Mutating a minibinder against SkfH

The target is the thioredoxin-like protein SkfH from Bacillus subtilis.

Target sequence: MKDEQMLTEWPSHLPWLNQSQNDFTFPSDTYLLLYFWSMSCPNCHQLTDKVLQDIKDMNVKVIGVHVPYIEEEKSMEVVLTYALDRGLAIPIVLDQNYEIVTTCHVQGIPSFCLLSQYGQIITKTMGDVGWDKMLKKIAGL

Starting minibinder: MKKVTIEMLGPSGPSSPEEREFVERIKPEAAERVLEILEKYGLDNAPPGSQWIFFLPFDGKLYPFHVRLQ

Computed backbone of the complex, before any changes:
Amino acid sequence: MKDEQMLTEWPSHLPWLNQSQNDFTFPSDTYLLLYFWSMSCPNCHQLTDKVLQDIKDMNVKVIGVHVPYIEEEKSMEVVLTYALDRGLAIPIVLDQNYEIVTTCHVQGIPSFCLLSQYGQIITKTMGDVGWDKMLKKIAGL
Amino acid sequence: MKKVTIEMLGPSGPSSPEEREFVERIKPEAAERVLEILEKYGLDNAPPGSQWIFFLPFDGKLYPFHVRLQ
Repeated sequence: MKDEQMLTEWPSHLPWLNQSQNDFTFPSDTYLLLYFWSMSCPNCHQLTDKVLQDIKDMNVKVIGVHVPYIEEEKSMEVVLTYALDRGLAIPIVLDQNYEIVTTCHVQGIPSFCLLSQYGQIITKTMGDVGWDKMLKKIAGL
Repeated sequence: MKKVTIEMLGPSGPSSPEEREFVERIKPEAAERVLEILEKYGLDNAPPGSQWIFFLPFDGKLYPFHVRLQ
């Protein structure tokens, strides 16, 4: 049996910032871009700003998937404080136990996973090089 | 030659001799997997000093590693 290359529902217990999982049901109105990152990730700061600027006029919705790798990062208050200090207003789901990471077969951060309106994984890319590739993919939709 | 520096991360560091030995034992395999993944995503030609966090499975559990390309 082929592994599912789909994310068609959110883990029910995960916390969200700025919006809730009820705002992102499938089928979706748009393509979804999952951006896997962490507040402790050294290069994610600049890459986040570039991602948000590059996709501003594109018909895709960005959801930040925060992937903790130190214990402090599992605190919703800590991630919220970081997001507020950075003016980061995108929806953020806190992937506390690597559930979304596992479902999407993400192997590291920063990473990008493009979903169809039905939750099918269209492509995955990684890093700054991966953002350039993802942007071209989105532009050709 | 492409090389990486890796360090396993975690919410609490290893606390026993067995855990420390496990960590040191898996590092070479972890480094090999990282290099394969970097090549898969076209990252093996990134500038020296490029860094990422990888999540690698060992014994059914995902472990975070800090990775720096040399």

Every structure and binding verdict here is a computed prediction, not a measurement.

1. My read on Thr5Ser + Phe54Leu + Phe55Leu + Leu62Arg is no real change in predicted affinity, so the starting design remains the incumbent. Binder Leu55 keeps its backbone hydrogen bond to target Gln107 but trades Val67, Gly108 and Ile109 for Val101. Binder Arg62 adds a hydrogen bond to target Thr102, so gains and losses may cancel.

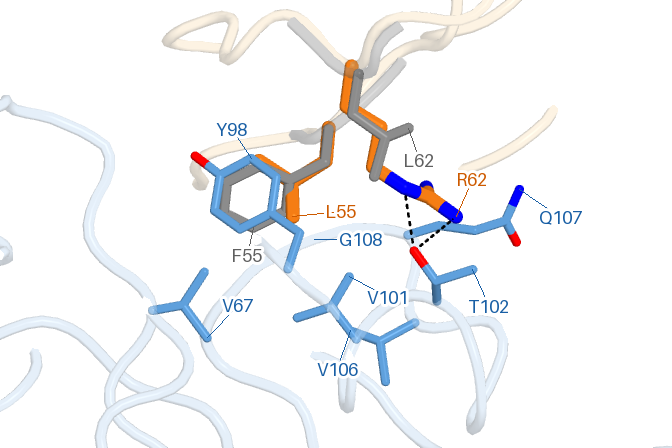
Phe55Leu + Leu62Arg near target Val67, Tyr98 and Thr102, with old side chains gray, new ones orange and target residues blue. The close-ups each come from a single predicted structure, whose polar contacts are dashed; the text counts only contacts that most of the models share.

2. Against the target, the Trp52Met + Phe54Thr form is predicted to perform on a par with the incumbent, which stays. Binder Met52 still rests against target Met126, while the small Thr54 only grazes it. A new backbone hydrogen bond between binder Gly10 and target Tyr69 may help compensate.

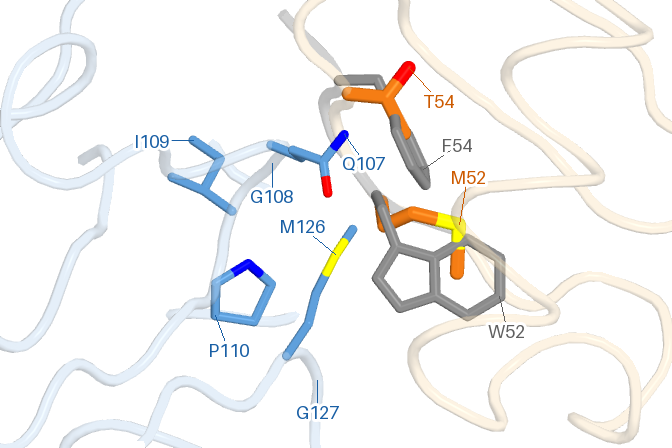
Trp52Met + Phe54Thr beside target Gln107, Ile109 and Met126.

3. Modeled binding strength for Phe54Leu + Pro64Phe seems higher, and this variant becomes the incumbent. Binder Leu54 still meets target Met126. Where binder Pro64 touched only target Tyr69, Phe64 reaches Tyr98 too, and an aromatic ring spanning two tyrosines is a plausible source of the gain. Binder Phe55 also shifts from target Tyr98 to Val101 and Val106.

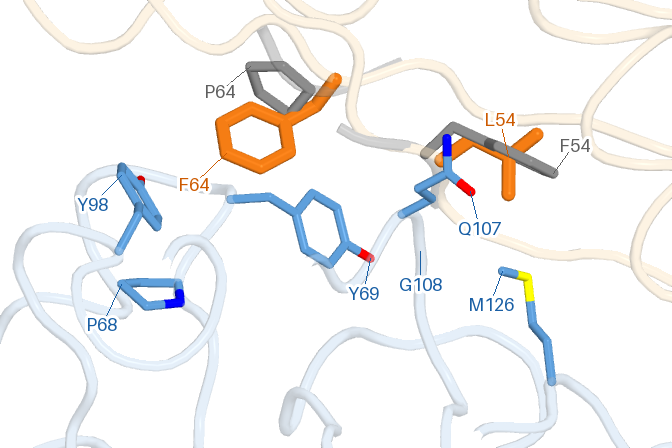
Phe54Leu + Pro64Phe with target Tyr69, Tyr98 and Met126.

4. The computed interaction between the target and the Pro11Met + Trp52Tyr variant is essentially unaffected, and neither mutation is kept. Binder position 11 has no stable contact before or after, and Tyr52 skims target Ile109, Pro110 and Gly127 much as tryptophan did.

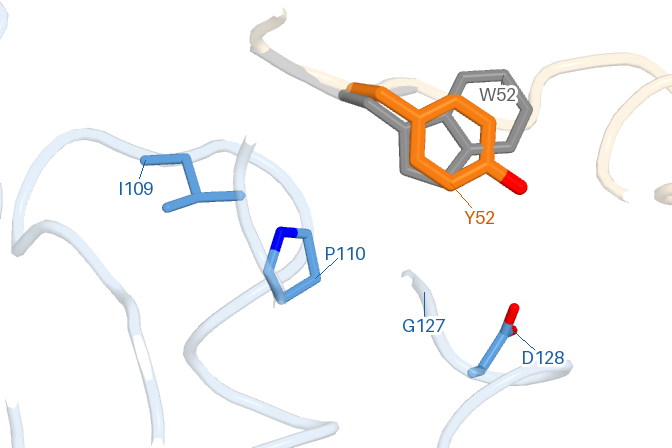
Trp52Tyr near target Ile109, Pro110, Gly127 and Asp128.

5. For Pro11Met + Ser15Leu + Lys40Glu + Leu62Arg, the prediction is a likely tighter binder, and all four carry forward. Binder Met11 now lies against target Tyr69 and Ile70 and pairs its backbone with Glu71, perhaps helped by the amide hydrogen that proline lacks. Binder Arg62 hydrogen-bonds to target Thr102, while binder position 40 loses its bond to target Gln107. Met11 and Arg62 each appeared earlier without a gain, so the combination may matter.

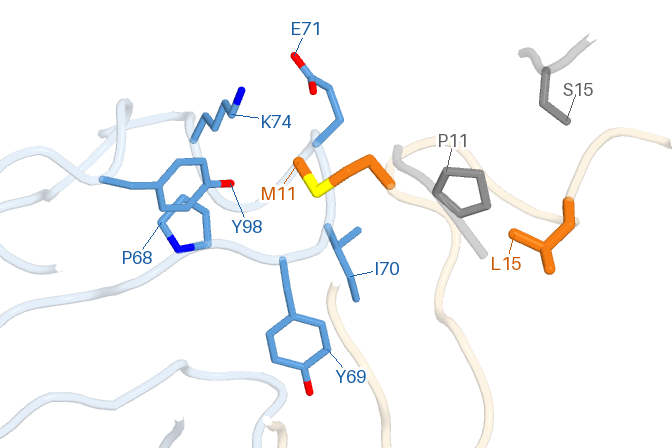
Pro11Met + Ser15Leu near target Tyr69, Ile70 and Glu71, with the old binder laid onto the new pose.

6. With Met8Leu + Glu32Arg + Glu39Arg + Ser50Asp, the modeled complex holds about as before, and the incumbent stays. The first three positions make no lasting target contact. Binder Asp50 sits near the like-charged target Asp128, a possible cost offset by a hydrogen bond from binder Gln51 to target Asn43.

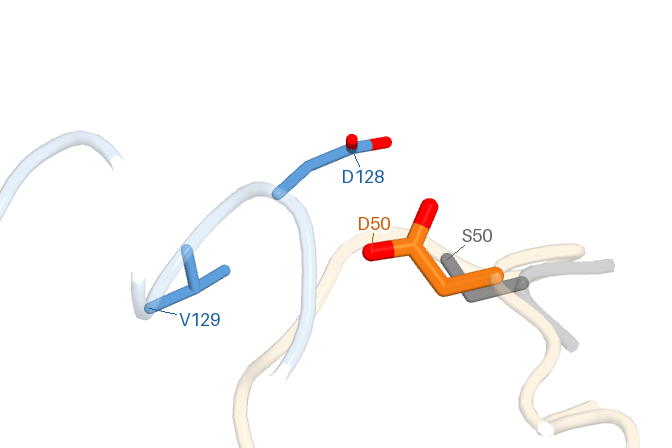
Ser50Asp beside target Asp128 and Val129.

7. My read on Met11Tyr + Ile53Tyr + Phe55Lys + Arg62Met is a large loss in predicted affinity, so it is dropped. The variant cannot be placed reliably on the target. In the incumbent, binder Ile53 and Phe55 cover a largely hydrophobic patch including target Val67 and Ile109, which may reject extra bulk or a charge.

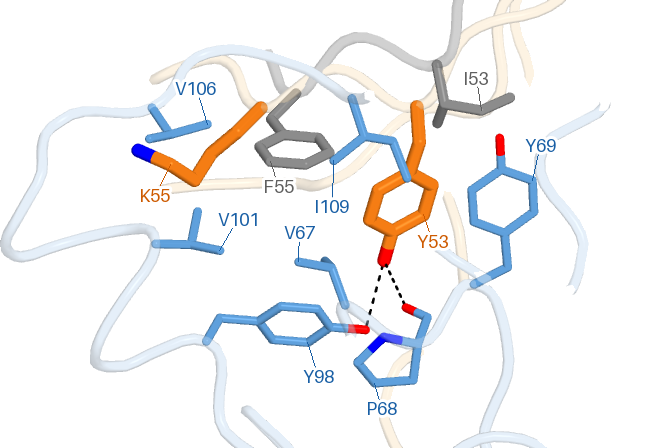
Ile53Tyr + Phe55Lys with target Val67, Tyr69, Val106 and Ile109.

8. The Trp52Tyr + Pro57Asn form is expected to perform on a par with the incumbent and is not kept. Binder Tyr52 settles against target Gly127, which tryptophan only brushed, while binder position 57 stays out of contact. The extra packing apparently counts for little.

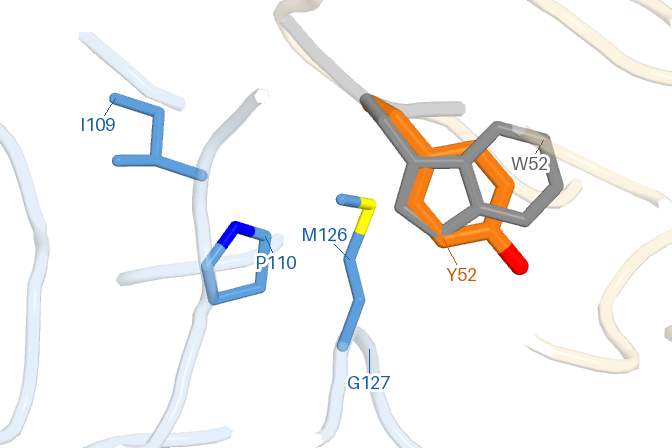
Trp52Tyr alongside target Pro110, Met126 and Gly127.

9. Computed binding strength for Leu54Asn + Arg62Tyr seems lower than for the incumbent, which stays. Binder Tyr62 preserves the contacts with target Tyr98 and Thr102, so suspicion falls on binder Asn54. It gives up packing against target Met126 for a hydrogen bond to the Gln107 backbone, probably a poor exchange for a nonpolar contact. Binder Tyr41 also loses its bond to target Gln107.

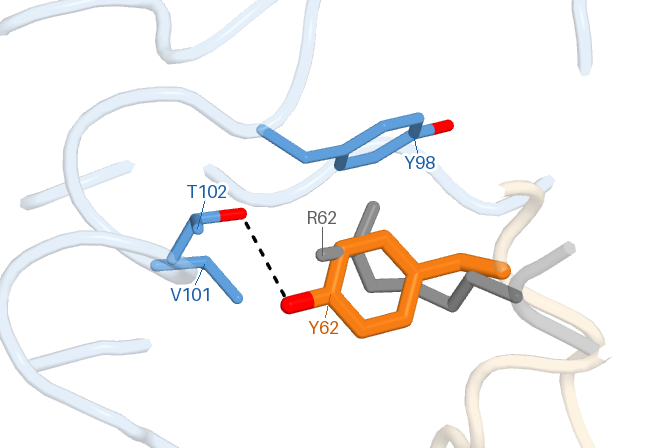
Arg62Tyr with target Tyr98, Val101 and Thr102.

10. The predicted interaction between the target and the Ile26Val + Tyr63Arg variant is about unchanged, so the incumbent stands. Neither position engages the target, and new contacts elsewhere, including binder Met11 against target Lys74, bring no clear benefit.

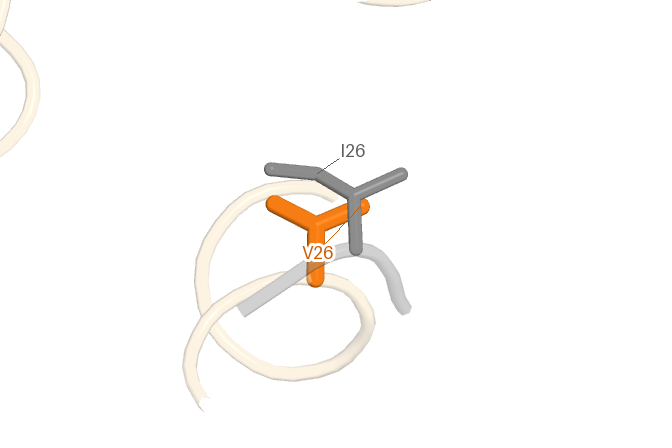
Ile26Val, with no target residue close enough to draw.

11. For Asn45Lys + Gln51Glu + Arg62Leu + Phe64Pro, the prediction is a likely tie, and nothing carries forward. Binder Leu62 cannot hydrogen-bond to target Thr102, and binder Pro64 no longer reaches target Tyr98. Binder Phe55 moves back onto that tyrosine, which may cushion the losses.

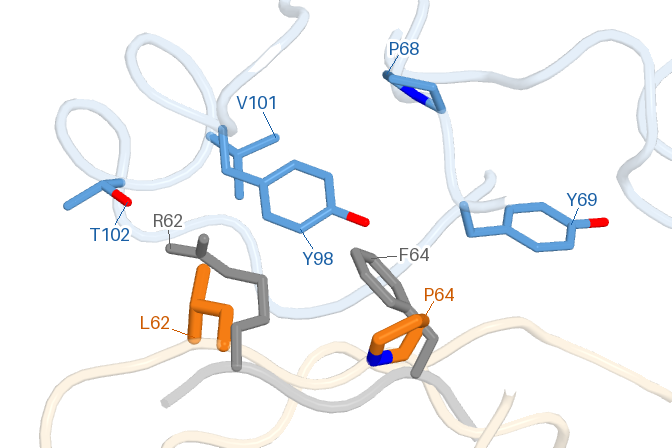
Arg62Leu + Phe64Pro near target Tyr69, Tyr98 and Thr102.

12. With Met11Ile + Ser12Lys + Ser16Thr + Arg62Leu, the modeled complex is about as strong as before, and the incumbent remains. Binder Ile11 retains the packing against target Tyr69 and Ile70 and the backbone bond to Glu71, suggesting that another aliphatic residue can serve. Binder Lys12 leans on target Glu71, while the bond to target Thr102 disappears.

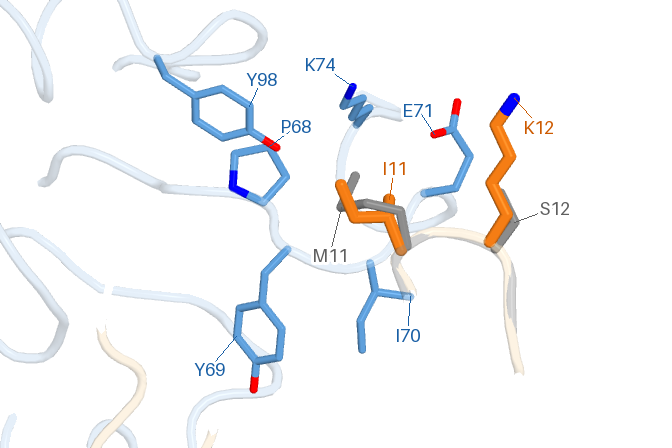
Met11Ile + Ser12Lys beside target Tyr69, Ile70 and Glu71.

13. My read on Met11Glu + Trp52His is a loss in predicted affinity, so both are discarded. Binder Glu11 keeps the backbone bond to target Glu71 but lets go of Tyr69 and Ile70. A carboxylate probably suits this nonpolar spot beside an acidic residue poorly, though binder His52, now against target Met126, could share the blame.

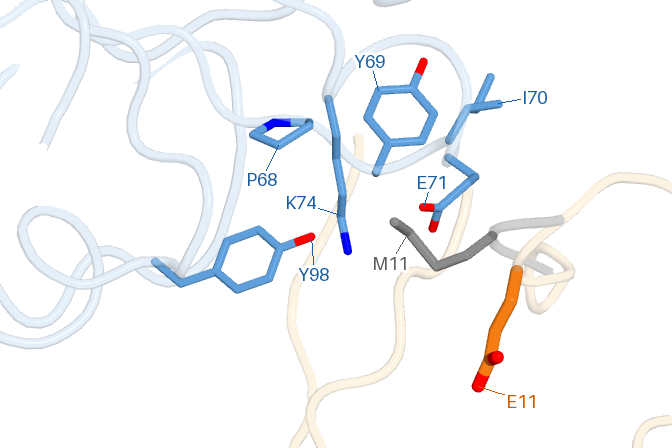
Met11Glu with target Tyr69, Ile70, Glu71 and Lys74.

14. The Tyr41Val + Ile53Tyr + Leu54Tyr + Arg62Gln form is predicted to perform far worse than the incumbent and is set aside. No trustworthy bound arrangement emerges, so contacts cannot explain the result. Ile53Tyr is shared with variant 7, hinting at limited room by target Tyr69 and Ile109, but neither variant isolates it.

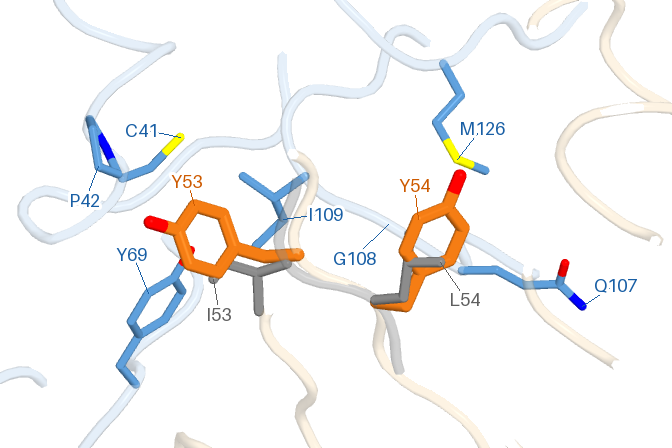
Ile53Tyr + Leu54Tyr near target Tyr69, Ile109 and Met126.

15. Modeled binding strength for Met11Pro + Leu54Phe + Arg62Leu + Phe64Pro seems far lower, and the incumbent stays. Binder Pro11 loses target Ile70 and the backbone bond to Glu71, and binder Leu9 leaves target Tyr69. The other three reversions were tolerated in other settings, which points toward proline at 11. Given the tie in variant 4, however, the losses probably compound.

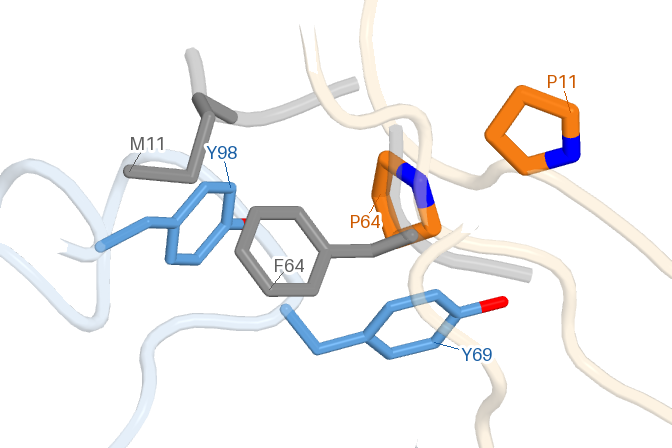
Met11Pro + Phe64Pro with target Tyr69 and Tyr98, the old binder laid onto the new pose.

16. The computed interaction between the target and the Ile37Met + Phe55His + Phe64Asn + His66Tyr variant is about the same, so it is not adopted. Binder His55 sheds hydrophobic contacts but hydrogen-bonds to target Tyr69 and the Val106 backbone. Binder Asn64 and Tyr66 bond to target Tyr98 and Ser40, respectively. Polar groups seem acceptable here when they find partners.

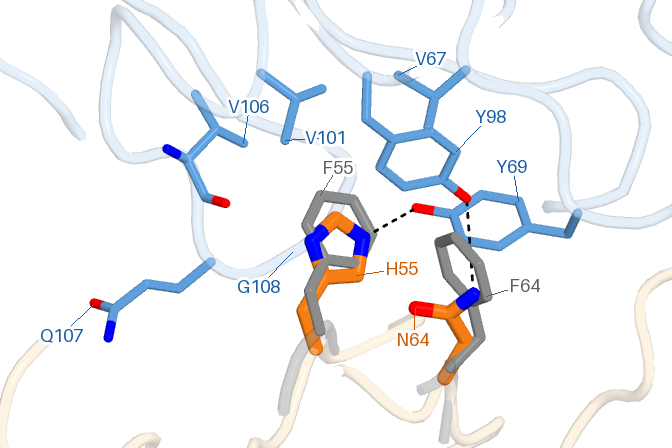
Phe55His + Phe64Asn among target Tyr69, Tyr98, Val106 and Gln107.

17. For Tyr41Glu + Leu54Phe, the prediction is a binder likely level with the incumbent, which stays. Binder Glu41 loses target Lys124 and Thr125 but keeps Met126 and the hydrogen bonds to Gln107 and Lys133, so the ring may be dispensable. Binder Phe54 meets target Met126 as leucine did.

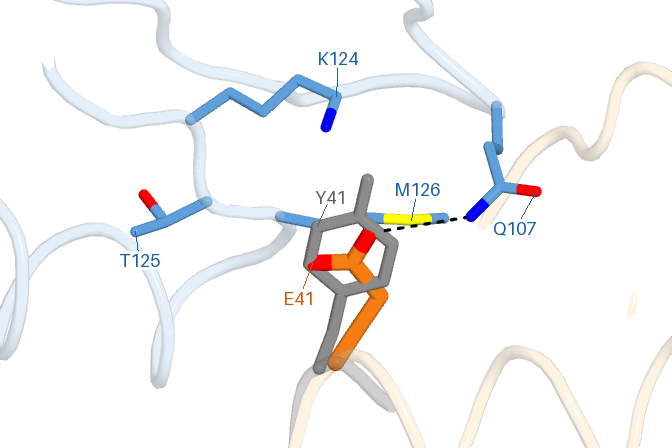
Tyr41Glu beside target Gln107, Lys124, Thr125 and Met126.

18. With Lys2Arg + Ile26Val + Asn45Gly + Trp52Tyr, the modeled complex strengthens slightly, making this the incumbent. Of the four, only binder Tyr52 touches the target, turning glancing contacts with its Met126 and Gly127 into steady ones. That may help, but Trp52Tyr brought no gain in variants 4 and 8, so the others may contribute indirectly.

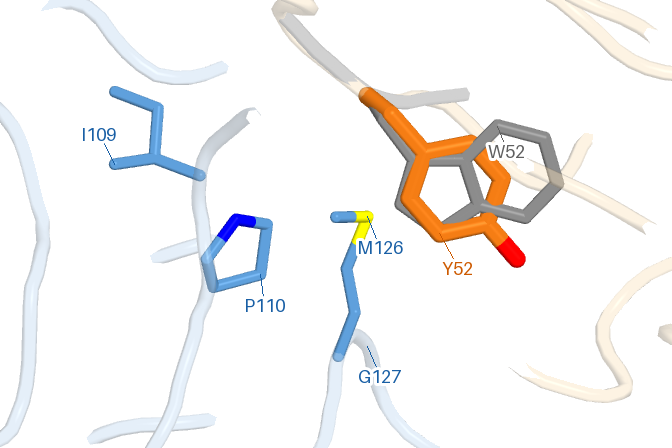
Trp52Tyr with target Ile109, Pro110, Met126 and Gly127.

19. My read on Met11Leu + Ser12His + Arg33Lys + Phe64Pro is no real difference in predicted affinity, and the incumbent holds. Binder Leu11 keeps target Ile70 and the backbone bond to Glu71. Binder Pro64 gives up target Tyr98, and binder Phe55 again moves onto it, possibly compensating.

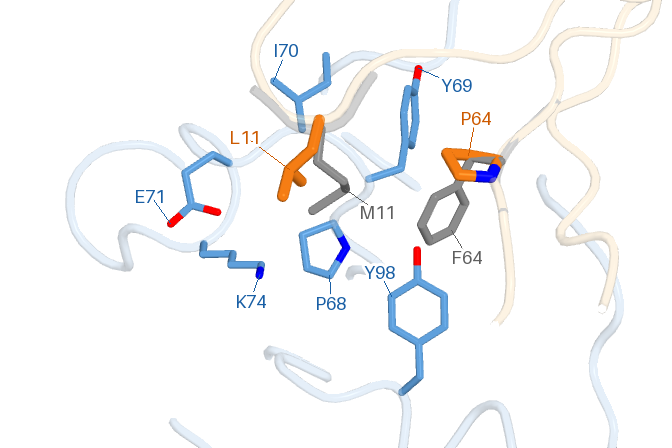
Met11Leu + Phe64Pro near target Tyr69, Ile70, Glu71 and Tyr98.

The best design is variant 18, which accumulates the mutations of variants 3, 5 and 18 and is predicted to bind far better than the start.

Final sequence: MRKVTIEMLGMSGPLSPEEREFVERVKPEAAERVLEILEEYGLDGAPPGSQYILFLPFDGKRYFFHVRLQ

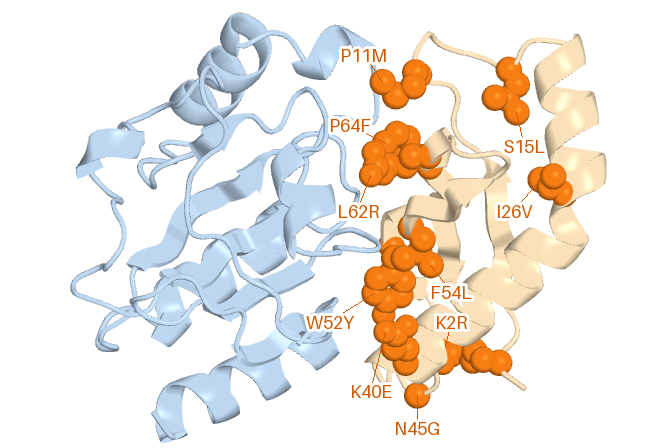
The final complex, with the target pale blue, the binder pale orange and side chains that differ from the start as orange spheres.

The predictions favor a binder strand whose positions 53 and 55 pair with the backbone of target Ile109 and Gln107. Its preferred side chains are isoleucine at 53, leucine or phenylalanine at 54 against target Met126, and phenylalanine at 55, although a hydrogen-bonded histidine can serve. They also favor methionine, isoleucine or leucine at binder position 11, lying against target Ile70 with a backbone bond to Glu71.

Around that core, binder Tyr41 and Tyr52 flank target Met126, while binder Arg62 and Phe64 meet target Tyr98, and all four tolerate some substitution. The changes to avoid, inferred from variants with several mutations, are proline or glutamate at binder position 11, tyrosine at 53, asparagine at 54 and possibly lysine at 55.